# Designing a nanobody against signal peptidase I

The target is signal peptidase I from Candidatus Roizmanbacteria, possibly a single domain of it.

Target sequence: MLGFISAFIIASSSMRPSLFKGDVVFTCPTRYVKSGDIITFKRQDTIVTHRALETARTIITKGDANGTPDQVHISKQDVIGKVCFVLPFGRMFHIFFTSA

Starting nanobody, numbered sequentially along the chain: QVQLVESGGGPVEAGGSLRLSCAASGRTFGTPAMAWFRQAPGKEREFLSVLYGPNGATSIADSVKGRFTMSRDPAKITVYLQMNGLKPEDTAVYYCAALGPRTDVRLRDPSDYGDWGQGTQVTVSS

Predicted starting complex, target first:
């Protein structure tokens, strides 16, 4: 159960334009996080989905829509998984109801 | 949906130990986190411990740190709460919960957990 594929509904706009609120992401287990991977991870007491920028002993992450990297770095133990599949329900909703 | 069944509760004398089990079944996709909460009569549910991620990392509430330990079996189908040095104030219904399928959820907030077990009673006598 834990450490297998998990699904998450994206609840914020911090990964636009890559992910929209309401998109469903599926995370796959990964032994290695590479720069550029989108990962879901624990940050303090919150579950977050952001892009990995640098991957060493700690991982530096950033929301694609944010101006700066996340200030709190995470460890490999905090990673829940790498986004490996997306159902773009949020993007589809955005297309139907807006044109920005 | 994940179905959760707790077991291992019961009466125990102060200073004693119990191991609670939570068997998960149902959906083939796993939950990203499993947690233990407890609720004493007349009180709000209290976060105890959460196990998350592929390596089984844990976080535990300060109130039980050093006495309670969360773990999982090697097959990752059952999680456990080992409770040592039990005190009368540990008397409560203990619940297993699985995190809901959203990002930006709070791991210590019971309202963010989507699936709950029925609970198992732990009664610590002096």
């Amino acid at each position: 159960m834990l450490g297998f594929i998990s699904a998450f509904i994206i609840a914020s706009s911090s990964m636009r334009p890559s992910l929209f609120k309401g998109d469903v992401v599926f995370t796959c287990p990964t032994r290695y996080v590479k720069s550029g991977d989108i990962i879901t991870f624990k940050r303090q007491d919150t579950i977050v989905t952001h892009r990995a920028l640098e991957t060493a002993r700690t991982i530096i992450t950033k929301g694609d829509a944010n101006g700066t990297p996340d200030q709190v770095h995470i460890s490999k133990q905090d990673v829940i998984g790498k986004v490996c599949f997306v159902l773009p329900f949020g993007r589809m909703f955005h297309i139907f109801f807006t044109s920005a | 949906q994940v179905q959760l069944v707790e077991s291992g509760g019961g009466p125990v004398e102060a200073g004693g130990s119990l191991r609670l089990s939570c068997a998960a079944s149902g959906r083939t996709f796993g939950t990203p986190a499993m947690a233990w909460f407890r609720q004493a009569p007349g009180k709000e549910r209290e976060f105890l411990s959460v196990l998350y991620g592929p390596n089984g990392a844990t976080s535990i509430a300060d109130s039980v740190k050093g006495r309670f330990t969360m773990s999982r079996d090697p097959a990752k189908i059952t999680v456990y709460l080992q409770m040592n040095g039990l005190k009368p104030e540990d008397t409560a219904v203990y619940y297993c919960a699985a995190l809901g399928p959203r990002t930006d959820v709070r791991l210590r907030d019971p309202s963010d957990y989507g699936d709950w077990g029925q609970g198992t009673q732990v009664t610590v006598s002096s």

Nothing here is measured in a lab: the structures are computed, and each outcome reflects how the predicted interface is rated.

## 1. What does S59L in CDR2 do?

Result: The variant is expected to be a stronger binder than the starting nanobody, which has no reliable docked position. The new leucine rests against target K42, probably meeting the hydrocarbon stretch of the lysine better than a short, polar serine can. This variant becomes the parent sequence.

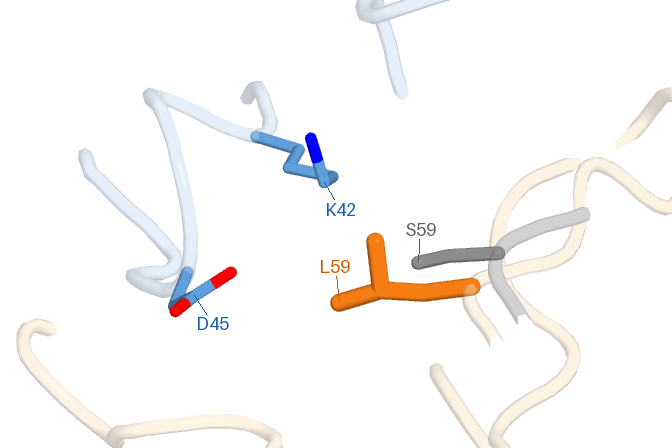
S59L beside target K42 and D45, with the old side chain gray, the new one orange and target residues blue. In every panel, a dashed line is a polar contact in that particular model; the text follows the consensus of the predictions, so the two can differ.

## 2. What happens with D104I+V105L in CDR3?

Result: A much weaker binder is expected, and the parent sequence stays. In the parent, D104 and V105 both form backbone hydrogen bonds with target I47, and the valine also lies against it. The variant cannot be placed with confidence. Either new side chain might disturb this backbone pairing.

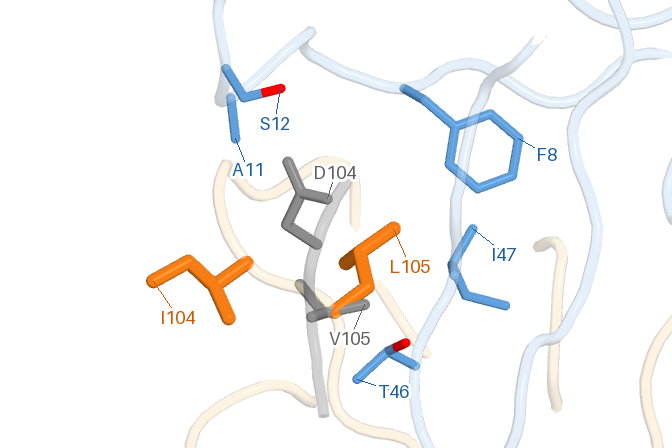
D104I+V105L with target F8, A11, S12, T46 and I47.

## 3. How does T31I+R106N, in CDR1 and CDR3, fare?

Result: This pair is expected to make a stronger binder and is carried forward. Both positions are peripheral: T31 grazes target L2, while I31 grazes M1, L2 and S6. R106 brushes target D45 and T46, and N106 only D45.

Elsewhere, binder G30 gains a backbone hydrogen bond with target A7, and binder P54 and P101 settle against target P29 and I9, respectively, although binder L107 loses its packing with target D45. The benefit may come from this wider reseating, and neither change can be credited alone.

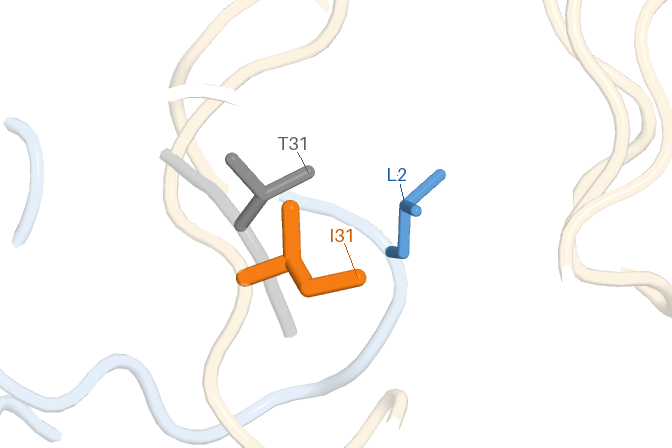
T31I near target L2.

## 4. What about Y52F+D104E, in CDR2 and CDR3?

Result: The variant is expected to be a far weaker binder and is set aside. In the parent sequence, Y52 leans on target K42, while D104 touches target A11 and pairs with the backbone of I47. Removing the tyrosine hydroxyl and lengthening the acid leaves no dependable arrangement, and this pair cannot show which is responsible.

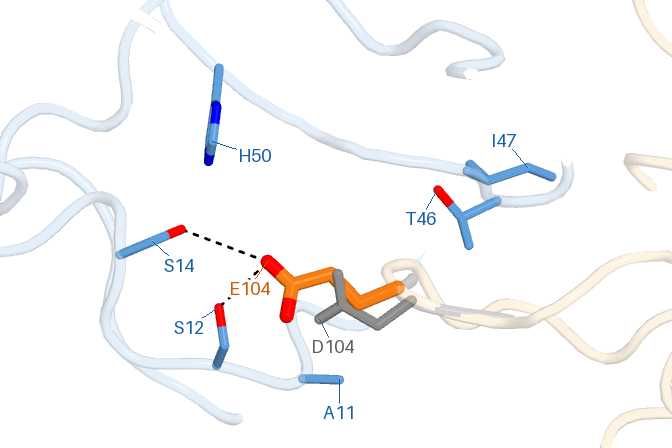
D104E with target A11, S12, T46 and I47.

## 5. What follows from L59I+V105Q, in CDR2 and CDR3?

Result: A weaker binder is expected, so the parent sequence stands. I59 still meets target K42, as the leucine does. Q105 keeps the backbone hydrogen bond with target I47 but loses valine's packing against it. A polar amide probably suits that greasy neighbor less well, though L59I may also contribute.

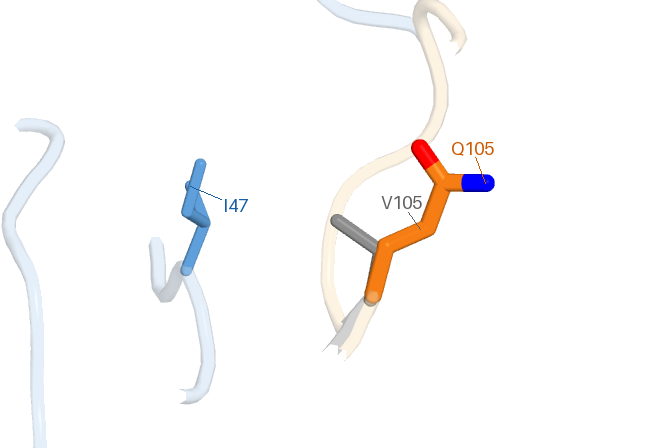
V105Q beside target I47.

## 6. How does Y52I+V105L, in CDR2 and CDR3, compare?

Result: This variant is expected to be a much weaker binder and is dropped. It replaces the ring lying against target K42 and the valine lying against target I47, and no credible complex emerges. Both replacements are hydrophobic, which suggests that shape matters at one or both positions.

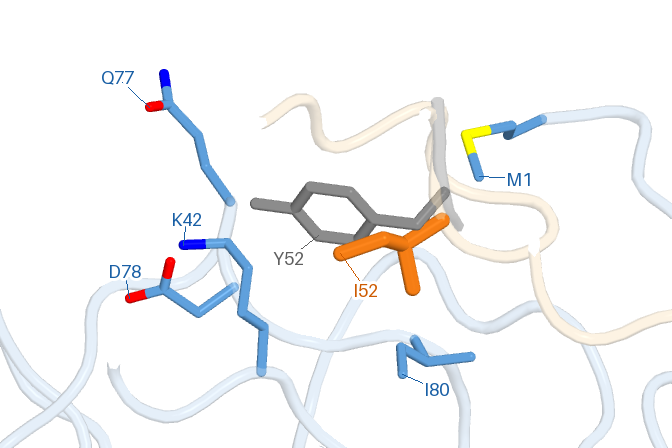
Y52I with target K42, Q77, D78 and I80.

## 7. What does L99Y+N106P do in CDR3?

Result: The prediction is for a far weaker binder, leaving the parent sequence in place. L99 only skims target I47, and N106 only skims target D45, so these contacts do not explain why the docking becomes uncertain. Proline's rigid backbone or tyrosine's bulk may distort the loop.

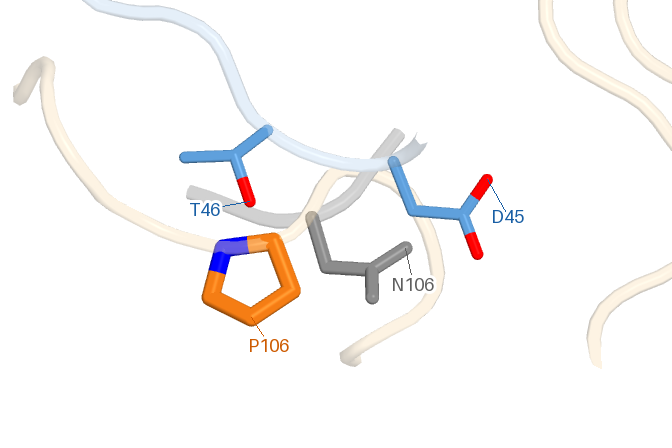
N106P near target D45 and T46.

## 8. What happens with P32F+Y52L, in CDR1 and CDR2?

Result: Here a much weaker binder is expected, and neither change is kept. In the parent sequence, P32 sits against target F8 and Y52 against target K42. The variant has no trustworthy placement. Phenylalanine may crowd the space beside F8, or leucine may be a poor substitute for tyrosine's flat ring.

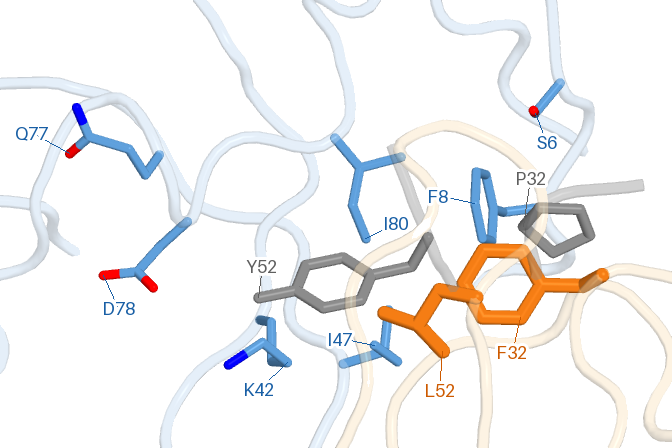
P32F+Y52L with target S6, F8, K42 and I47.

## 9. How does L59S+P101A, in CDR2 and CDR3, turn out?

Result: The variant is expected to be a far weaker binder and is not adopted. Serine makes only glancing contact with target K42, where leucine fits closely. A101 keeps the backbone hydrogen bond with target I9 but loses proline's packing there, and binder T103 loses its packing with target I10. Reduced nonpolar contact is a plausible cause, consistent with variant 1, though the share of each change is unknown.

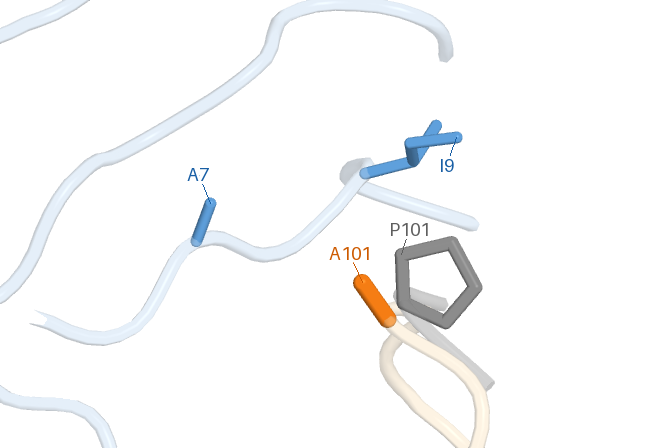
P101A beside target A7 and I9.

## 10. What is the effect of P54I in CDR2?

Result: This single change is expected to give a much weaker binder, so proline stays. In the parent sequence it nestles against target P29 and I80, whereas the isoleucine variant finds no convincing position. Since isoleucine is also nonpolar, proline's compact ring or its hold on the loop's shape is probably what counts.

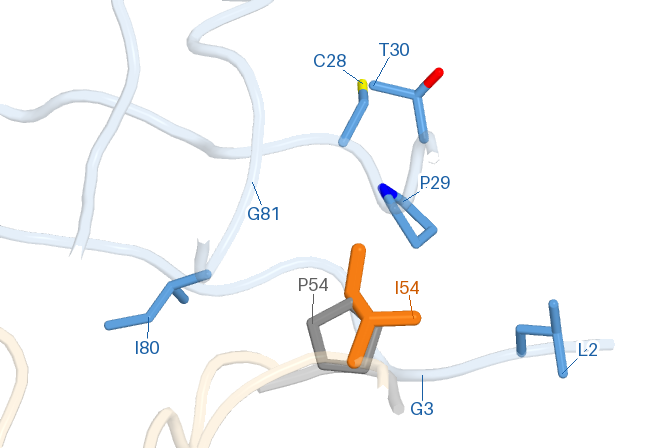
P54I among target L2, P29 and I80.

## 11. What comes of G30S+L107I, in CDR1 and CDR3?

Result: The variant is expected to be about as strong a binder as the parent sequence, which is retained. S30 hydrogen-bonds to the backbone of target A7, replacing glycine's backbone-to-backbone bond. I107 preserves leucine's contacts with target K42 and I47 and its backbone bond with D45, and adds packing against D45. Meanwhile, binder F29, P54 and L59 lose their packing with target F26, P29 and K42, respectively. Gains and losses may offset each other.

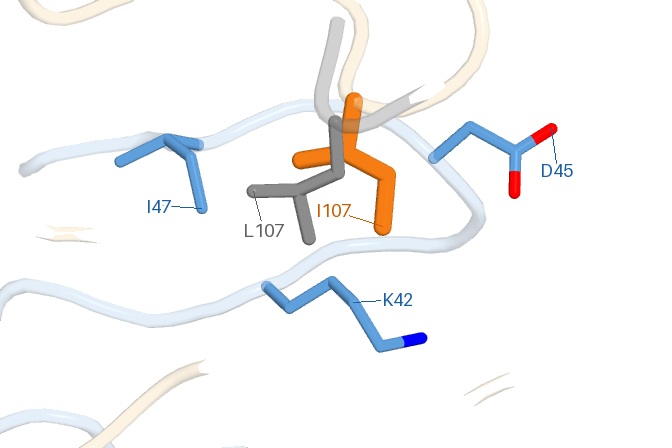
L107I with target K42, D45 and I47.

## 12. How does Y52F+N106L, in CDR2 and CDR3, fare?

Result: A far weaker binder is expected, and the parent sequence continues. Y52 rests on target K42 and N106 lightly touches target D45, but the variant cannot be docked reliably. Y52F is shared with variant 4, which casts suspicion on the missing hydroxyl. However, the change is never tested alone, and the K42 packing does not explain why a hydroxyl would matter.

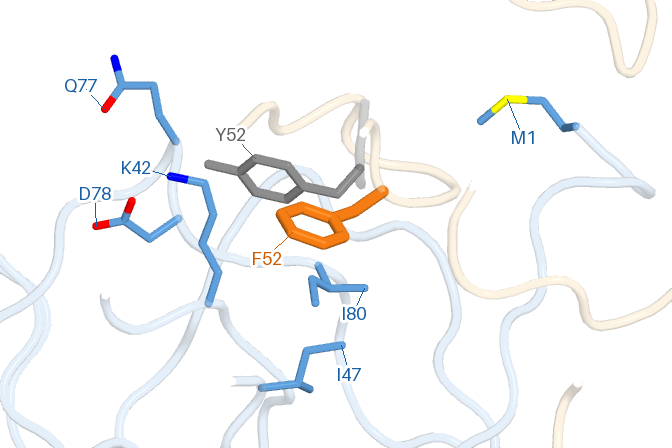
Y52F with target K42, Q77, D78 and I80.

## 13. What does A57R+T103D, in CDR2 and CDR3, do?

Result: The variant is expected to be a stronger binder and becomes the parent sequence. A57 has no consistent partner, whereas the longer R57 lies along target Q77 and hydrogen-bonds to its backbone.

Like threonine, D103 contacts target F8 and I10, pairs backbone to backbone with I9 and hydrogen-bonds to the backbone of A11. It gives up threonine's additional bond to the I9 backbone and gains one to target T49. Arginine's reach and aspartate's ability to accept hydrogen bonds could each help.

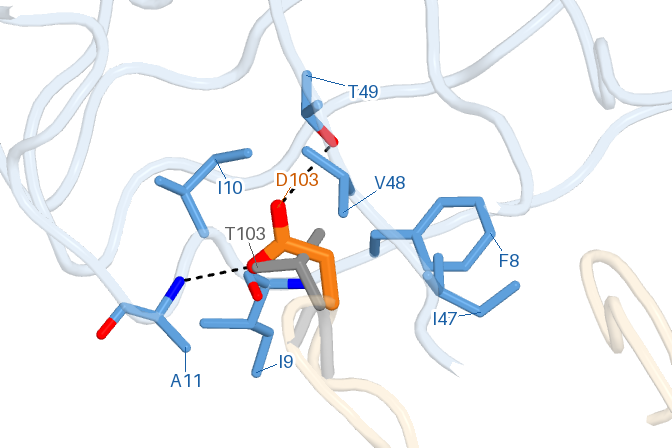
T103D with target F8, I9, I10, A11 and T49.

## 14. What happens with R102W+V105W in CDR3?

Result: This pair is expected to make a much weaker binder and is discarded. In the parent sequence, R102 lies against target A11, and V105 both touches target I47 and bonds to its backbone. With two tryptophans, the placement becomes unreliable, perhaps because a large ring cannot fit where the loop runs so close to the target.

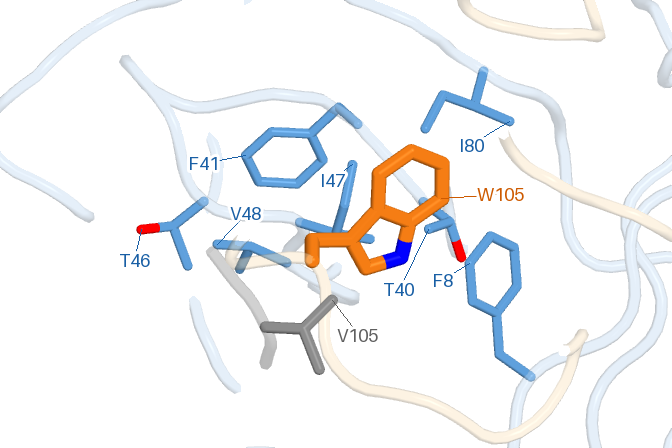
V105W, with the variant laid onto the parent's pose, near target F8, T46, I47 and V48.

## 15. What is the effect of D104T in CDR3?

Result: A far weaker binder is expected, so the change is not kept. D104 forms a backbone hydrogen bond with target I47, and the variant has no secure position on the target. A backbone bond does not explain a side-chain preference. The lost charge, or threonine's branching next to the backbone, may unsettle the loop, and isoleucine in variant 2 shares both features.

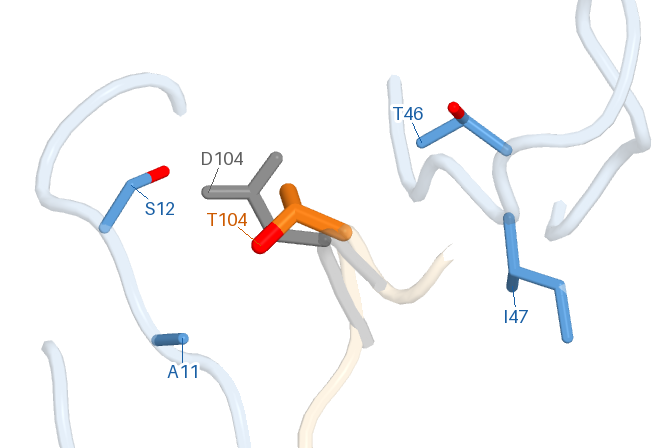
D104T with target A11, S12, T46 and I47.

## 16. How does G100R+D104E in CDR3 compare?

Result: The variant is expected to be a stronger binder and takes over as the parent sequence. Neither G100 nor R100 makes a lasting contact with the target. E104 keeps the negative charge and the backbone bond with target I47, and adds packing against A11. Binder D103 shifts its packing from target F8 to I47, while binder P101 loses its packing with target I9.

Glutamate's reach may help, or arginine may act indirectly through the loop. D104E also appears in variant 4, so that loss probably reflects Y52F or the different surrounding sequence.

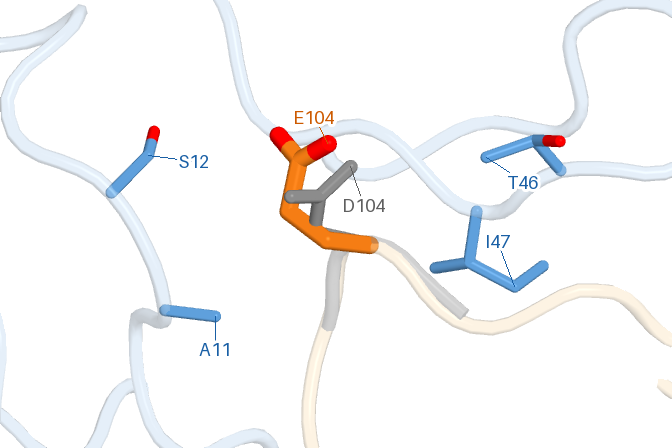
D104E near target A11, S12, T46 and I47.

## 17. What does D103I do in CDR3?

Result: The variant is expected to be a much weaker binder, and aspartate stays. I103 keeps the backbone bond with target I9 and touches F8, I10, V48 and T49, but loses aspartate's hydrogen bonds to A11 and T49 and its packing with I47.

The interface also shifts. Binder Y52 gains contact with target I80, binder R57 bonds to the backbone of target V79, and binder E104 bonds to target S12. Binder F29, R72 and E104 lose their packing with target I5, M1 and A11, respectively. Despite its greasy neighbors, position 103 appears to need hydrogen bonding, which both threonine and aspartate supply.

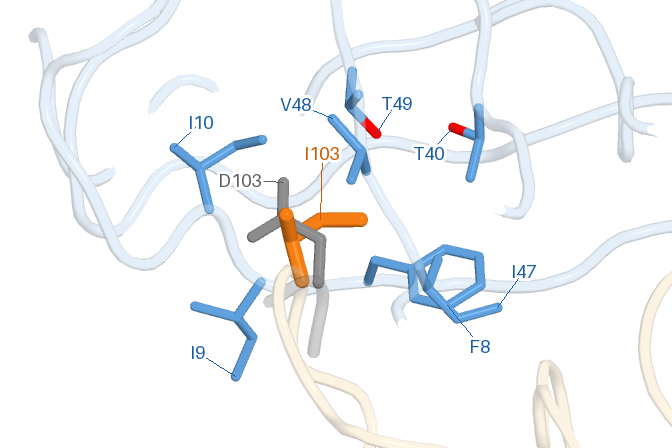
D103I with target F8, I9, I10, V48 and T49.

## The best design

Variant 16 is the best overall, carrying T31I+A57R+S59L+G100R+T103D+D104E+R106N. It is expected to be a far stronger binder than the starting nanobody, and its interface is predicted with confidence.

Final sequence: QVQLVESGGGPVEAGGSLRLSCAASGRTFGIPAMAWFRQAPGKEREFLSVLYGPNGRTLIADSVKGRFTMSRDPAKITVYLQMNGLKPEDTAVYYCAALRPRDEVNLRDPSDYGDWGQGTQVTVSS

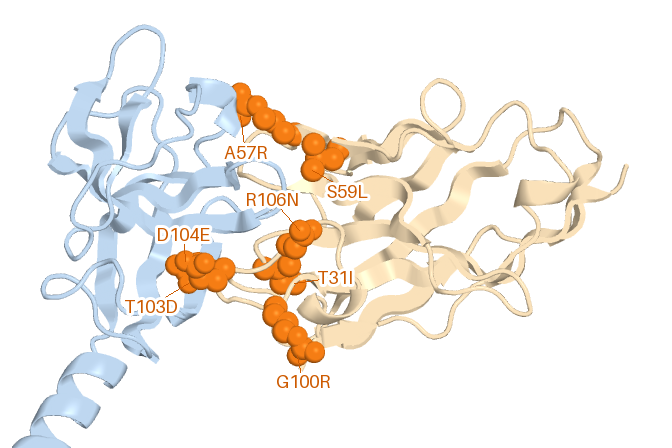
The whole final complex, with the target pale blue, the binder pale orange and side chains that differ from the start as orange spheres.

## What this target wants from a binder

The predictions favor a CDR3 that pairs with the target's backbone: binder P101 and D103 with target I9, E104 and V105 with target I47, and L107 with target D45. They favor a hydrogen-bond acceptor at binder position 103, facing target A11 and T49, an acid at 104, and compact valine at 105. Binder R108 adds a salt bridge with target D45, though it is never varied.

Around this core, the modelled interface favors binder Y52, L59 and a branched nonpolar residue at 107 against target K42, and proline at 54 against target P29 and I80. Binder R57 reaches target Q77. In CDR1, F29, G30, P32 and M34 meet the target's N-terminal stretch, with F29 also touching target F26.

The clearest changes to avoid are P54I, D103I and D104T, each predicted to weaken binding greatly on its own. Replacing binder Y52 or V105 is also disfavored, although that evidence comes only from paired changes. Overall, the predictions favor close fit and preserved hydrogen bonds over added bulk or hydrophobicity.